# Substitutions in a nanobody against a Chloroflexota helix-turn-helix regulator

An arginine on a helix marked one side of the binding site on this target, a helix-turn-helix transcriptional regulator from a Chloroflexota bacterium. Around it lay a second arginine, several leucines and a loop of small residues leading to an aspartate. All structures and outcomes described here came from computational prediction of the interface, not from measurement.

Target sequence: MAGMSGRRRPLTARLEPHAVWERLNRLNMTQNELARLAGISSGYLSQLMTDRRRPGPETRRRLLEVLAAGFDDLFVLEAACEP

Starting nanobody: EVQLLESGGGLVQAGDSLRLSCAASGRDLDIYLFGWFRQAPGKEREFVAAIGWSGSYTYYADSVKGRFTISRDNAKNTVYLQMNSLKPEDTAIYYCAARRQGPFLGIEEPDKYDYWGQGTQVTVSS

In silico complex, binder last:
């Protein structure tokens, strides 16, 4: 996550919590159920939802598949946070 | 509680294009994933393509990748299948199907879909 002097910082995908909450509500699905189906812990999903961690490609693919969503439905590309 | 009606089938020559439409009606259509299946005489119903609630999630059978495109217009509650570079082996009755979006794997499995249209015939002559 630390910036490197003289180079562009990599883009990472941030999970949009409001988009996830809307879909969970419309599907009558809990956040814990989403975590289980995506193959991640409830704690890790909570960290993604509060932007304490950002998901790698496999976790992103799983979340998109479970919710039948495209990338732009659930994620925004952003520069990584500075330390 | 979802009703589906396919249209747009017909007789075309190999190499031609054809666009199928599936008009959907019912409540809360934005919680459904839609799919296209096809069935040739004497064969089992085969998965073709699926599209998620926003239109951004798409999934294709290997046999149609690069030739077919699924799309949806949520304002019109209509799902489309654009079929390009048609081959005689694409000849089949094409069915639109819907399933509630959710935690299901098995997008290619016909028994996971709750609602089906009556089908539209596509015939591709050589």
């Amino acid at each position: 996550m630390a910036g490197m002097s003289g180079r562009r910082r990599p883009l990472t995908a941030r999970l949009e919590p409001h988009a996830v909450w809307e879909r969970l509500n419309r599907l009558n699905m809990t956040q814990n159920e989403l975590a289980r189906l995506a193959g991640i812990s409830s704690g890790y999903l909570s960290q993604l939802m509060t932007d304490r961690r950002r998901p790698g490609p496999e976790t992103r693919r799983r979340l998109l598949e479970v919710l039948a969503a495209g990338f732009d439905d659930l994620f925004v590309l952003e520069a990584a946070c500075e330390p | 509680e979802v009703q589906l009606l396919e249209s747009g089938g017909g007789l075309v020559q190999a190499g031609d294009s054809l666009r199928l439409s599936c008009a959907a009606s019912g409540r809360d259509l934005d919680i459904y994933l839609f799919g296209w299946f096809r069935q040739a005489p004497g064969k089992e119903r085969e998965f073709v393509a699926a599209i998620g609630w926003s239109g951004s999630y798409t999934y294709y059978a290997d046999s149609v990748k690069g030739r077919f495109t699924i799309s949806r217009d949520n304002a019109k509650n209509t799902v489309y299948l654009q079929m390009n570079s048609l081959k005689p082996e694409d000849t089949a009755i094409y069915y639109c199907a819907a399933r509630r979006q959710g935690p299901f794997l098995g997008i290619e499995e016909p028994d996971k879909y709750d609602y089906w249209g009556q089908g539209t015939q596509v015939t591709v002559s050589s």

Numbering was sequential along each chain, not by an antibody scheme. Each trial was built on and compared with the reference, the best design up to that point. Substituted residues always belonged to the binder.

## Trial 1: D30→E and P103→S

In CDR1, D30 formed a salt bridge with target R26 and a backbone hydrogen bond with R23. P103, in CDR3, rested against target L37. Predicted affinity decreased, and the variant had no reliable pose. Glutamate kept the charge but may have placed it too far out, while serine offered less nonpolar surface than proline.

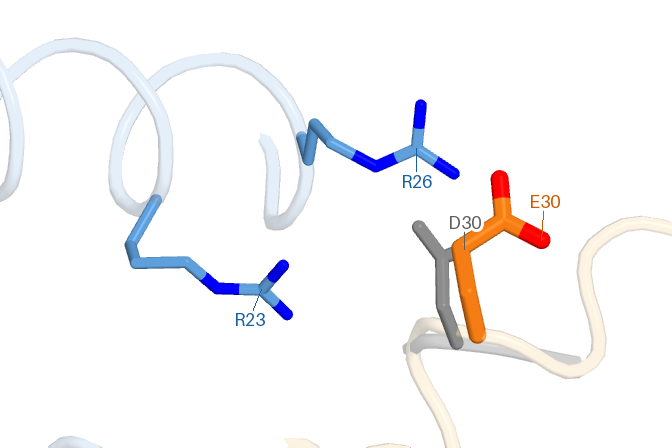
D30→E overlaid on the reference pose near target R23 and R26, with the old side chain gray, the new one orange and target residues blue. Only one of the repeated predictions is pictured each time, with dashes for its possible hydrogen bonds; the description keeps to bonds found in a majority of the models.

## Trial 2: D30→P and S56→G

D30 paired with target R26, whereas S56 in CDR2 only grazed target G70 and D73. The pair lowered predicted affinity. No dependable placement emerged, but proline lacks both a charge and a backbone NH, and glycine may have loosened CDR2.

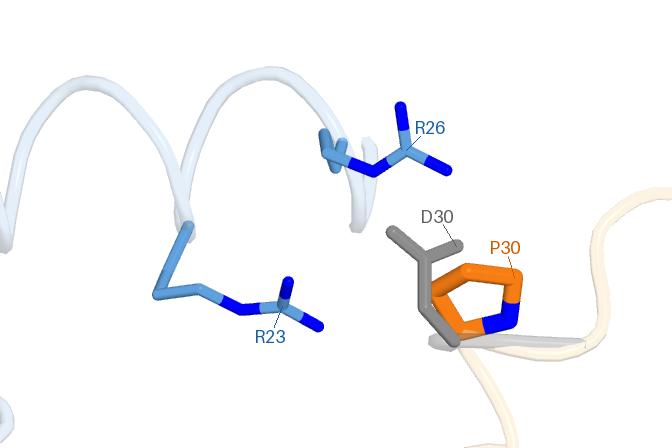
D30→P overlaid on the reference pose beside target R23 and R26.

## Trial 3: W53→Y and S54→N

W53 in CDR2 lay against target R23, A68, A69 and D73 and hydrogen-bonded to the backbone of L67 and A68. S54 hydrogen-bonded to target D73. A decrease in predicted affinity followed, with the binding mode unresolved. Tyrosine probably could not reproduce the indole's breadth and donor position, though the longer asparagine may also have mattered.

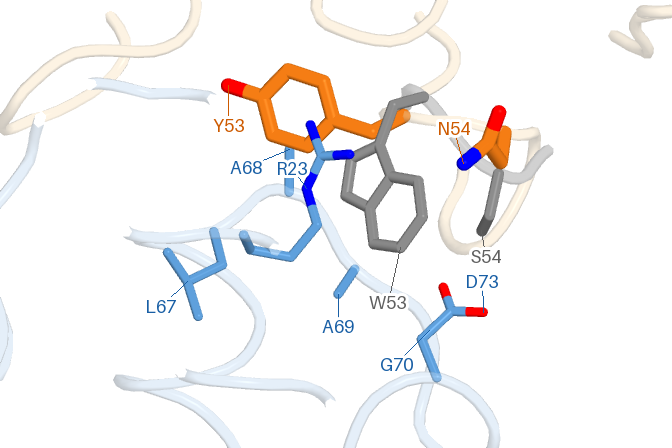
W53→Y and S54→N overlaid on the reference pose near target R23, L67–G70 and D73.

## Trial 4: D30→N and G102→R

D30 supplied a negative charge to target R26, and G102 in CDR3 lightly brushed target M29 and V66. Predicted affinity fell. The model was too uncertain to assign contacts, but asparagine cannot form a salt bridge, and arginine may have been too bulky for the glycine's place.

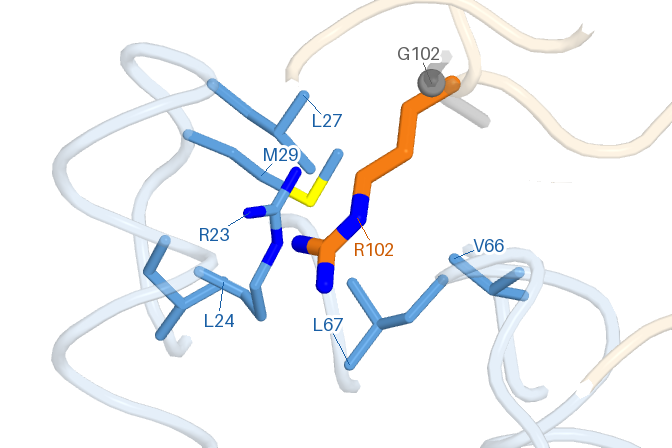
G102→R overlaid on the reference pose near target L27, M29, V66 and L67.

## Trial 5: W53→F and Y57→K

Both CDR2 aromatics, W53 and Y57, covered target A68 and A69. This variant showed decreased predicted affinity and no trustworthy pose. Phenylalanine gave up the indole's hydrogen-bond donor, and lysine was probably a poor cover for the alanines.

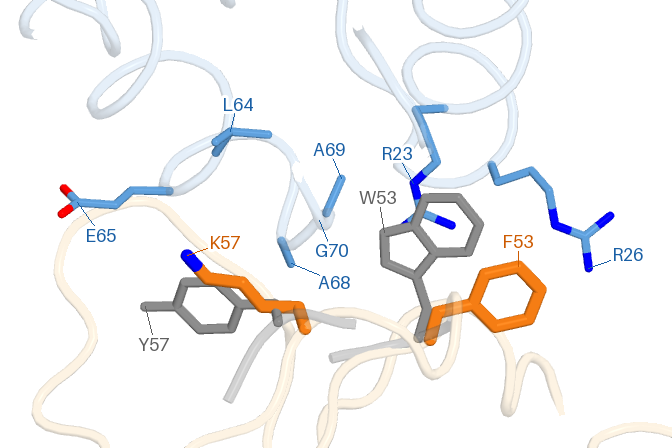
W53→F and Y57→K with target R23, E65, A68 and A69.

## Trial 6: I31→A and S56→R

I31 in CDR1 leaned on target R26, while S56 sat at the margin of target G70 and D73. Predicted affinity was reduced, and the complex could not be modelled with confidence. Alanine may have left R26 less supported, and any attraction between the new arginine and D73 was evidently not enough.

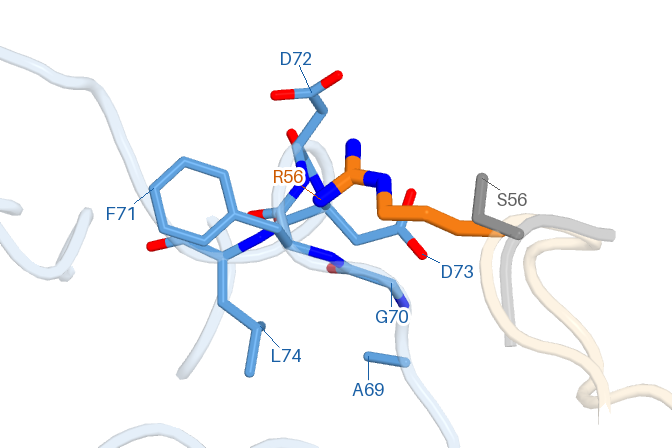
S56→R overlaid on the reference pose near target G70, D72 and D73.

## Trial 7: D30→E and Q101→A

D30 engaged target R23 and R26. Q101 in CDR3 contacted target L27, L67 and A68 and hydrogen-bonded to the L67 backbone. Together the substitutions decreased predicted affinity, leaving the pose in doubt. Alanine probably underfilled the space by the leucines, although the glutamate could share responsibility.

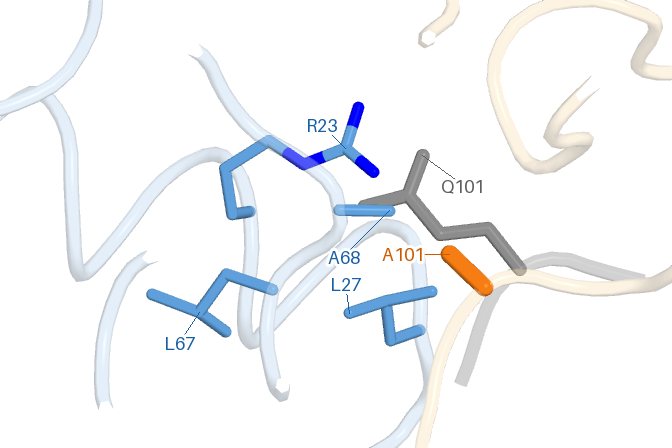
Q101→A with target R23, L27, L67 and A68.

## Trial 8: Y57→F and Q101→I

Y57 lay over target A68 and A69, and Q101 placed a polar amide among target L27, L67 and A68. Predicted affinity increased greatly, and this variant became the reference.

F57 retained both alanine contacts and also reached target E65. I101 kept the glutamine's packing partners without its hydrogen bond. Elsewhere, binder D30 gained a salt bridge with target R23, and binder P103 lost contact with L37. Less polar side chains plausibly suited these largely nonpolar surfaces, but neither substitution could be credited alone.

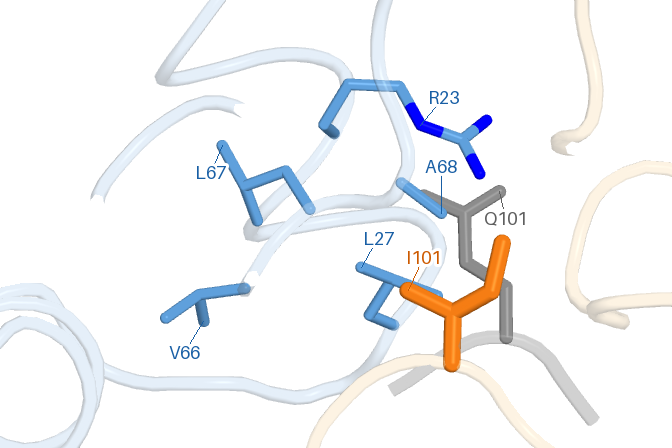
Q101→I with target L27, V66, L67 and A68.

## Trial 9: S56→N and L105→E

S56 made only marginal contact with target G70 and D73, as did L105 in CDR3 with target L37 and V66. A large increase in predicted affinity resulted, and both substitutions were carried into the new reference.

N56 hydrogen-bonded to and lay against target D73, while E105 had no persistent partner. Binder G102 gained a backbone-to-backbone hydrogen bond with target V66, and binder W53 renewed its packing on A68 and A69. The amide probably had the right reach for D73, and glutamate may have suited an exposed position, but their effects were not separated.

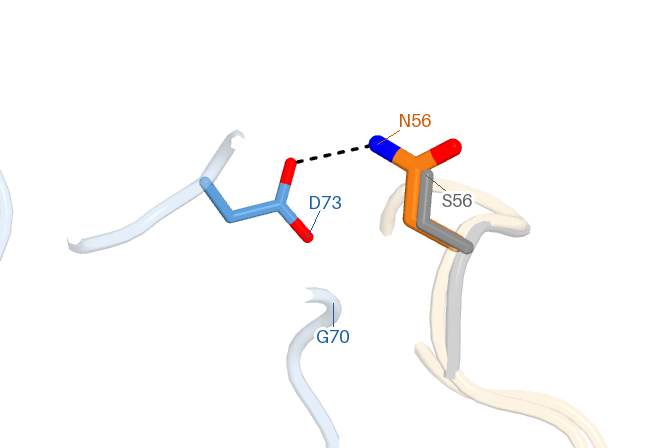
S56→N with target G70 and D73.

## Trial 10: N56→Q and I101→F

N56 bonded to target D73, and I101 nestled against target L27, L67 and A68. Predicted affinity decreased sharply, and no reliable pose was found. Both replacements were larger, so glutamine may have overshot the aspartate or phenylalanine crowded the leucines.

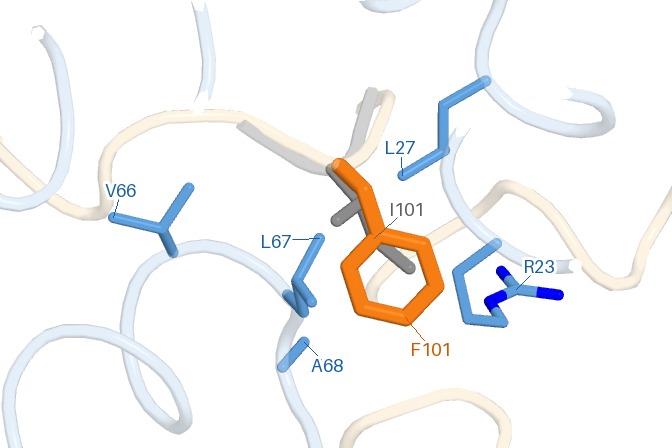
I101→F overlaid on the reference pose near target L27, L67 and A68.

## Trial 11: D28→Y and G102→S

In the reference, D28 in CDR1 formed a salt bridge with target R26, and G102 bonded to the backbone of target V66. The variant's predicted affinity was far lower and its placement uncertain. Tyrosine removed the charge, and even a small side chain at 102 may have hindered the close backbone approach.

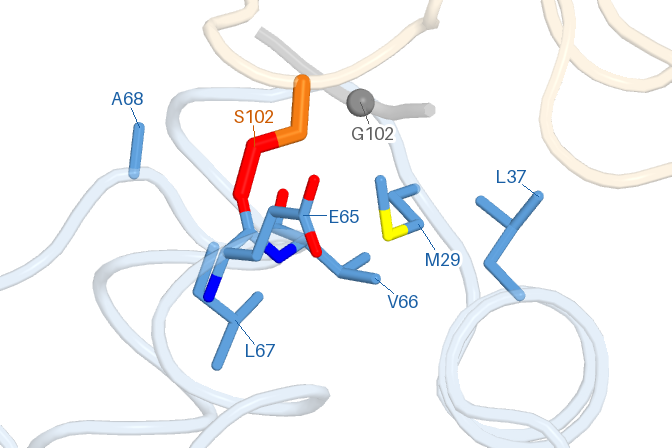
G102→S with target M29, L37, V66 and L67.

## Trial 12: R100→Y and I101→V

R100 in CDR3 hydrogen-bonded to the backbone of target L27, whose side chain met binder I101. These substitutions caused a large decrease in predicted affinity. The new contacts could not be established, but tyrosine may have missed the hydrogen bond, and valine may have left a gap.

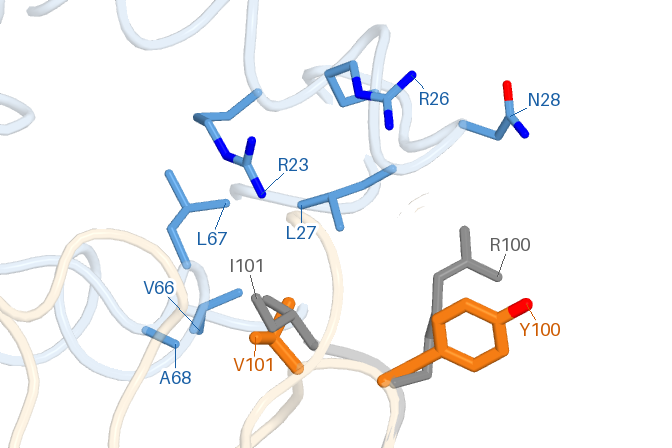
R100→Y and I101→V overlaid on the reference pose near target L27, N28, L67 and A68.

## Trial 13: D28→E and F104→Y

D28 was paired with target R26, and F104 in CDR3 rested on target E65. Predicted affinity dropped steeply. E28 scarcely reached R26, and although Y104 still contacted E65, binder G102 lost its hydrogen bond to target V66. The longer acid apparently fitted the salt bridge poorly, and the added hydroxyl may have shifted CDR3.

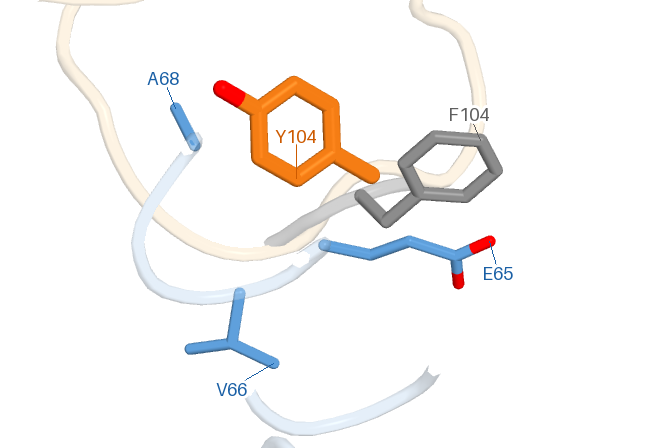
F104→Y with target E65, V66 and A68.

## Trial 14: D28→V and G52→V

D28 countered the charge of target R26, while G52 in CDR2 just touched target A68. Predicted affinity decreased markedly, with no well-defined binding mode. Valine could not sustain the salt bridge at 28, and at 52 it may have displaced the neighboring binder W53.

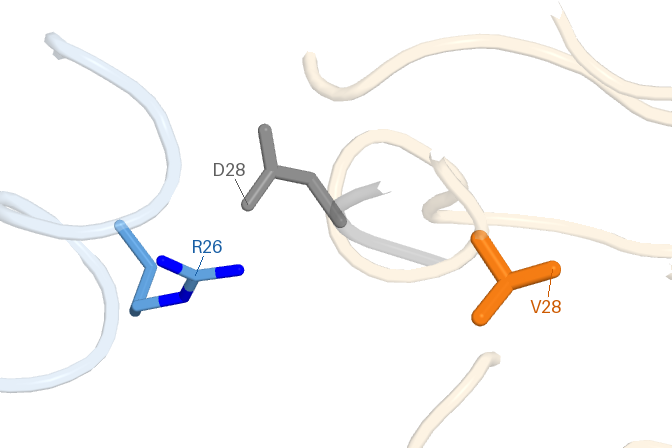
D28→V overlaid on the reference pose beside target R26.

## Trial 15: N56→G and F57→N

N56 held target D73, and F57 spanned target E65, A68 and A69. The decrease in predicted affinity was large, and the pose was unreliable. Losing the hydrogen-bonding amide at 56, the ring at 57, or both offered a likely explanation.

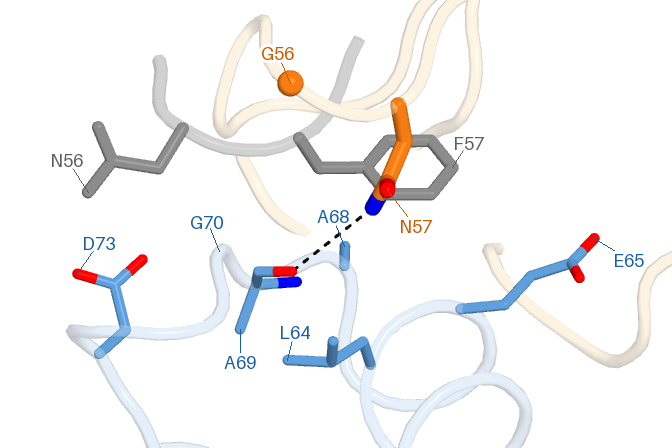
N56→G and F57→N with target E65, A68, A69 and D73.

## Trial 16: D30→E and R100→P

D30 bridged target R23 and R26, close to the like-charged E22, while R100 bonded to the backbone of target L27. Predicted affinity fell far below that of the reference, and the nanobody could not be placed with confidence. Glutamate may have fitted the arginine pair poorly, and proline removed a hydrogen-bond donor while constraining CDR3.

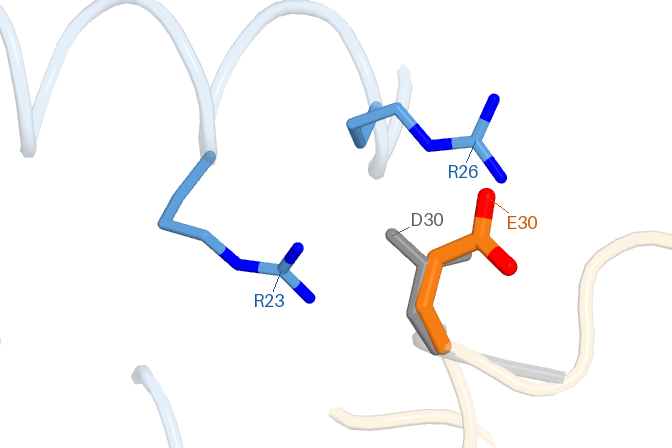
D30→E overlaid on the reference pose beside target R23 and R26.

## The final design

The best design was that of trial 9, carrying S56→N, Y57→F, Q101→I and L105→E. Its predicted affinity was far above that of the starting nanobody. Its interface was confidently modelled and again included binder P103 against target L37.

Final sequence: EVQLLESGGGLVQAGDSLRLSCAASGRDLDIYLFGWFRQAPGKEREFVAAIGWSGNFTYYADSVKGRFTISRDNAKNTVYLQMNSLKPEDTAIYYCAARRIGPFEGIEEPDKYDYWGQGTQVTVSS

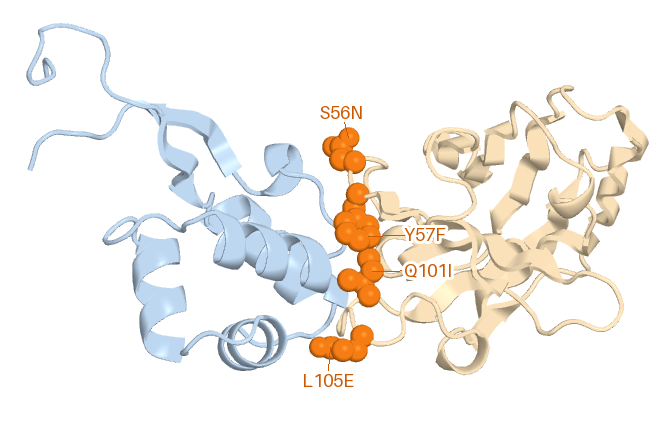
The final complex, with the target pale blue, the binder pale orange and side chains that differ from the start as orange spheres.

## What the target favored

Because substitutions were always paired, these preferences remained inferences. The predictions favored aspartates at binder positions 28 and 30 against target R26 and R23, with I31 packed alongside. Over target A68 and A69 they favored W53 and F57, and beside target D73, the short hydrogen-bond donors S54 and N56. In CDR3 they favored a medium-sized aliphatic residue, I101, against target L27 and L67, flanked by R100 and G102 bonding to the target backbone. Binder P103 and F104 completed the packing, while position 105 accepted an acid.

The predictions argued against lengthening or neutralizing the CDR1 aspartates, replacing W53 or R100, adding side chains at glycines 52 and 102, and placing lysine or asparagine at 57. Size appeared to matter as much as chemistry, since variants with glycine, glutamine or arginine at 56, or alanine, valine or phenylalanine at 101, all had lower predicted affinity than their references.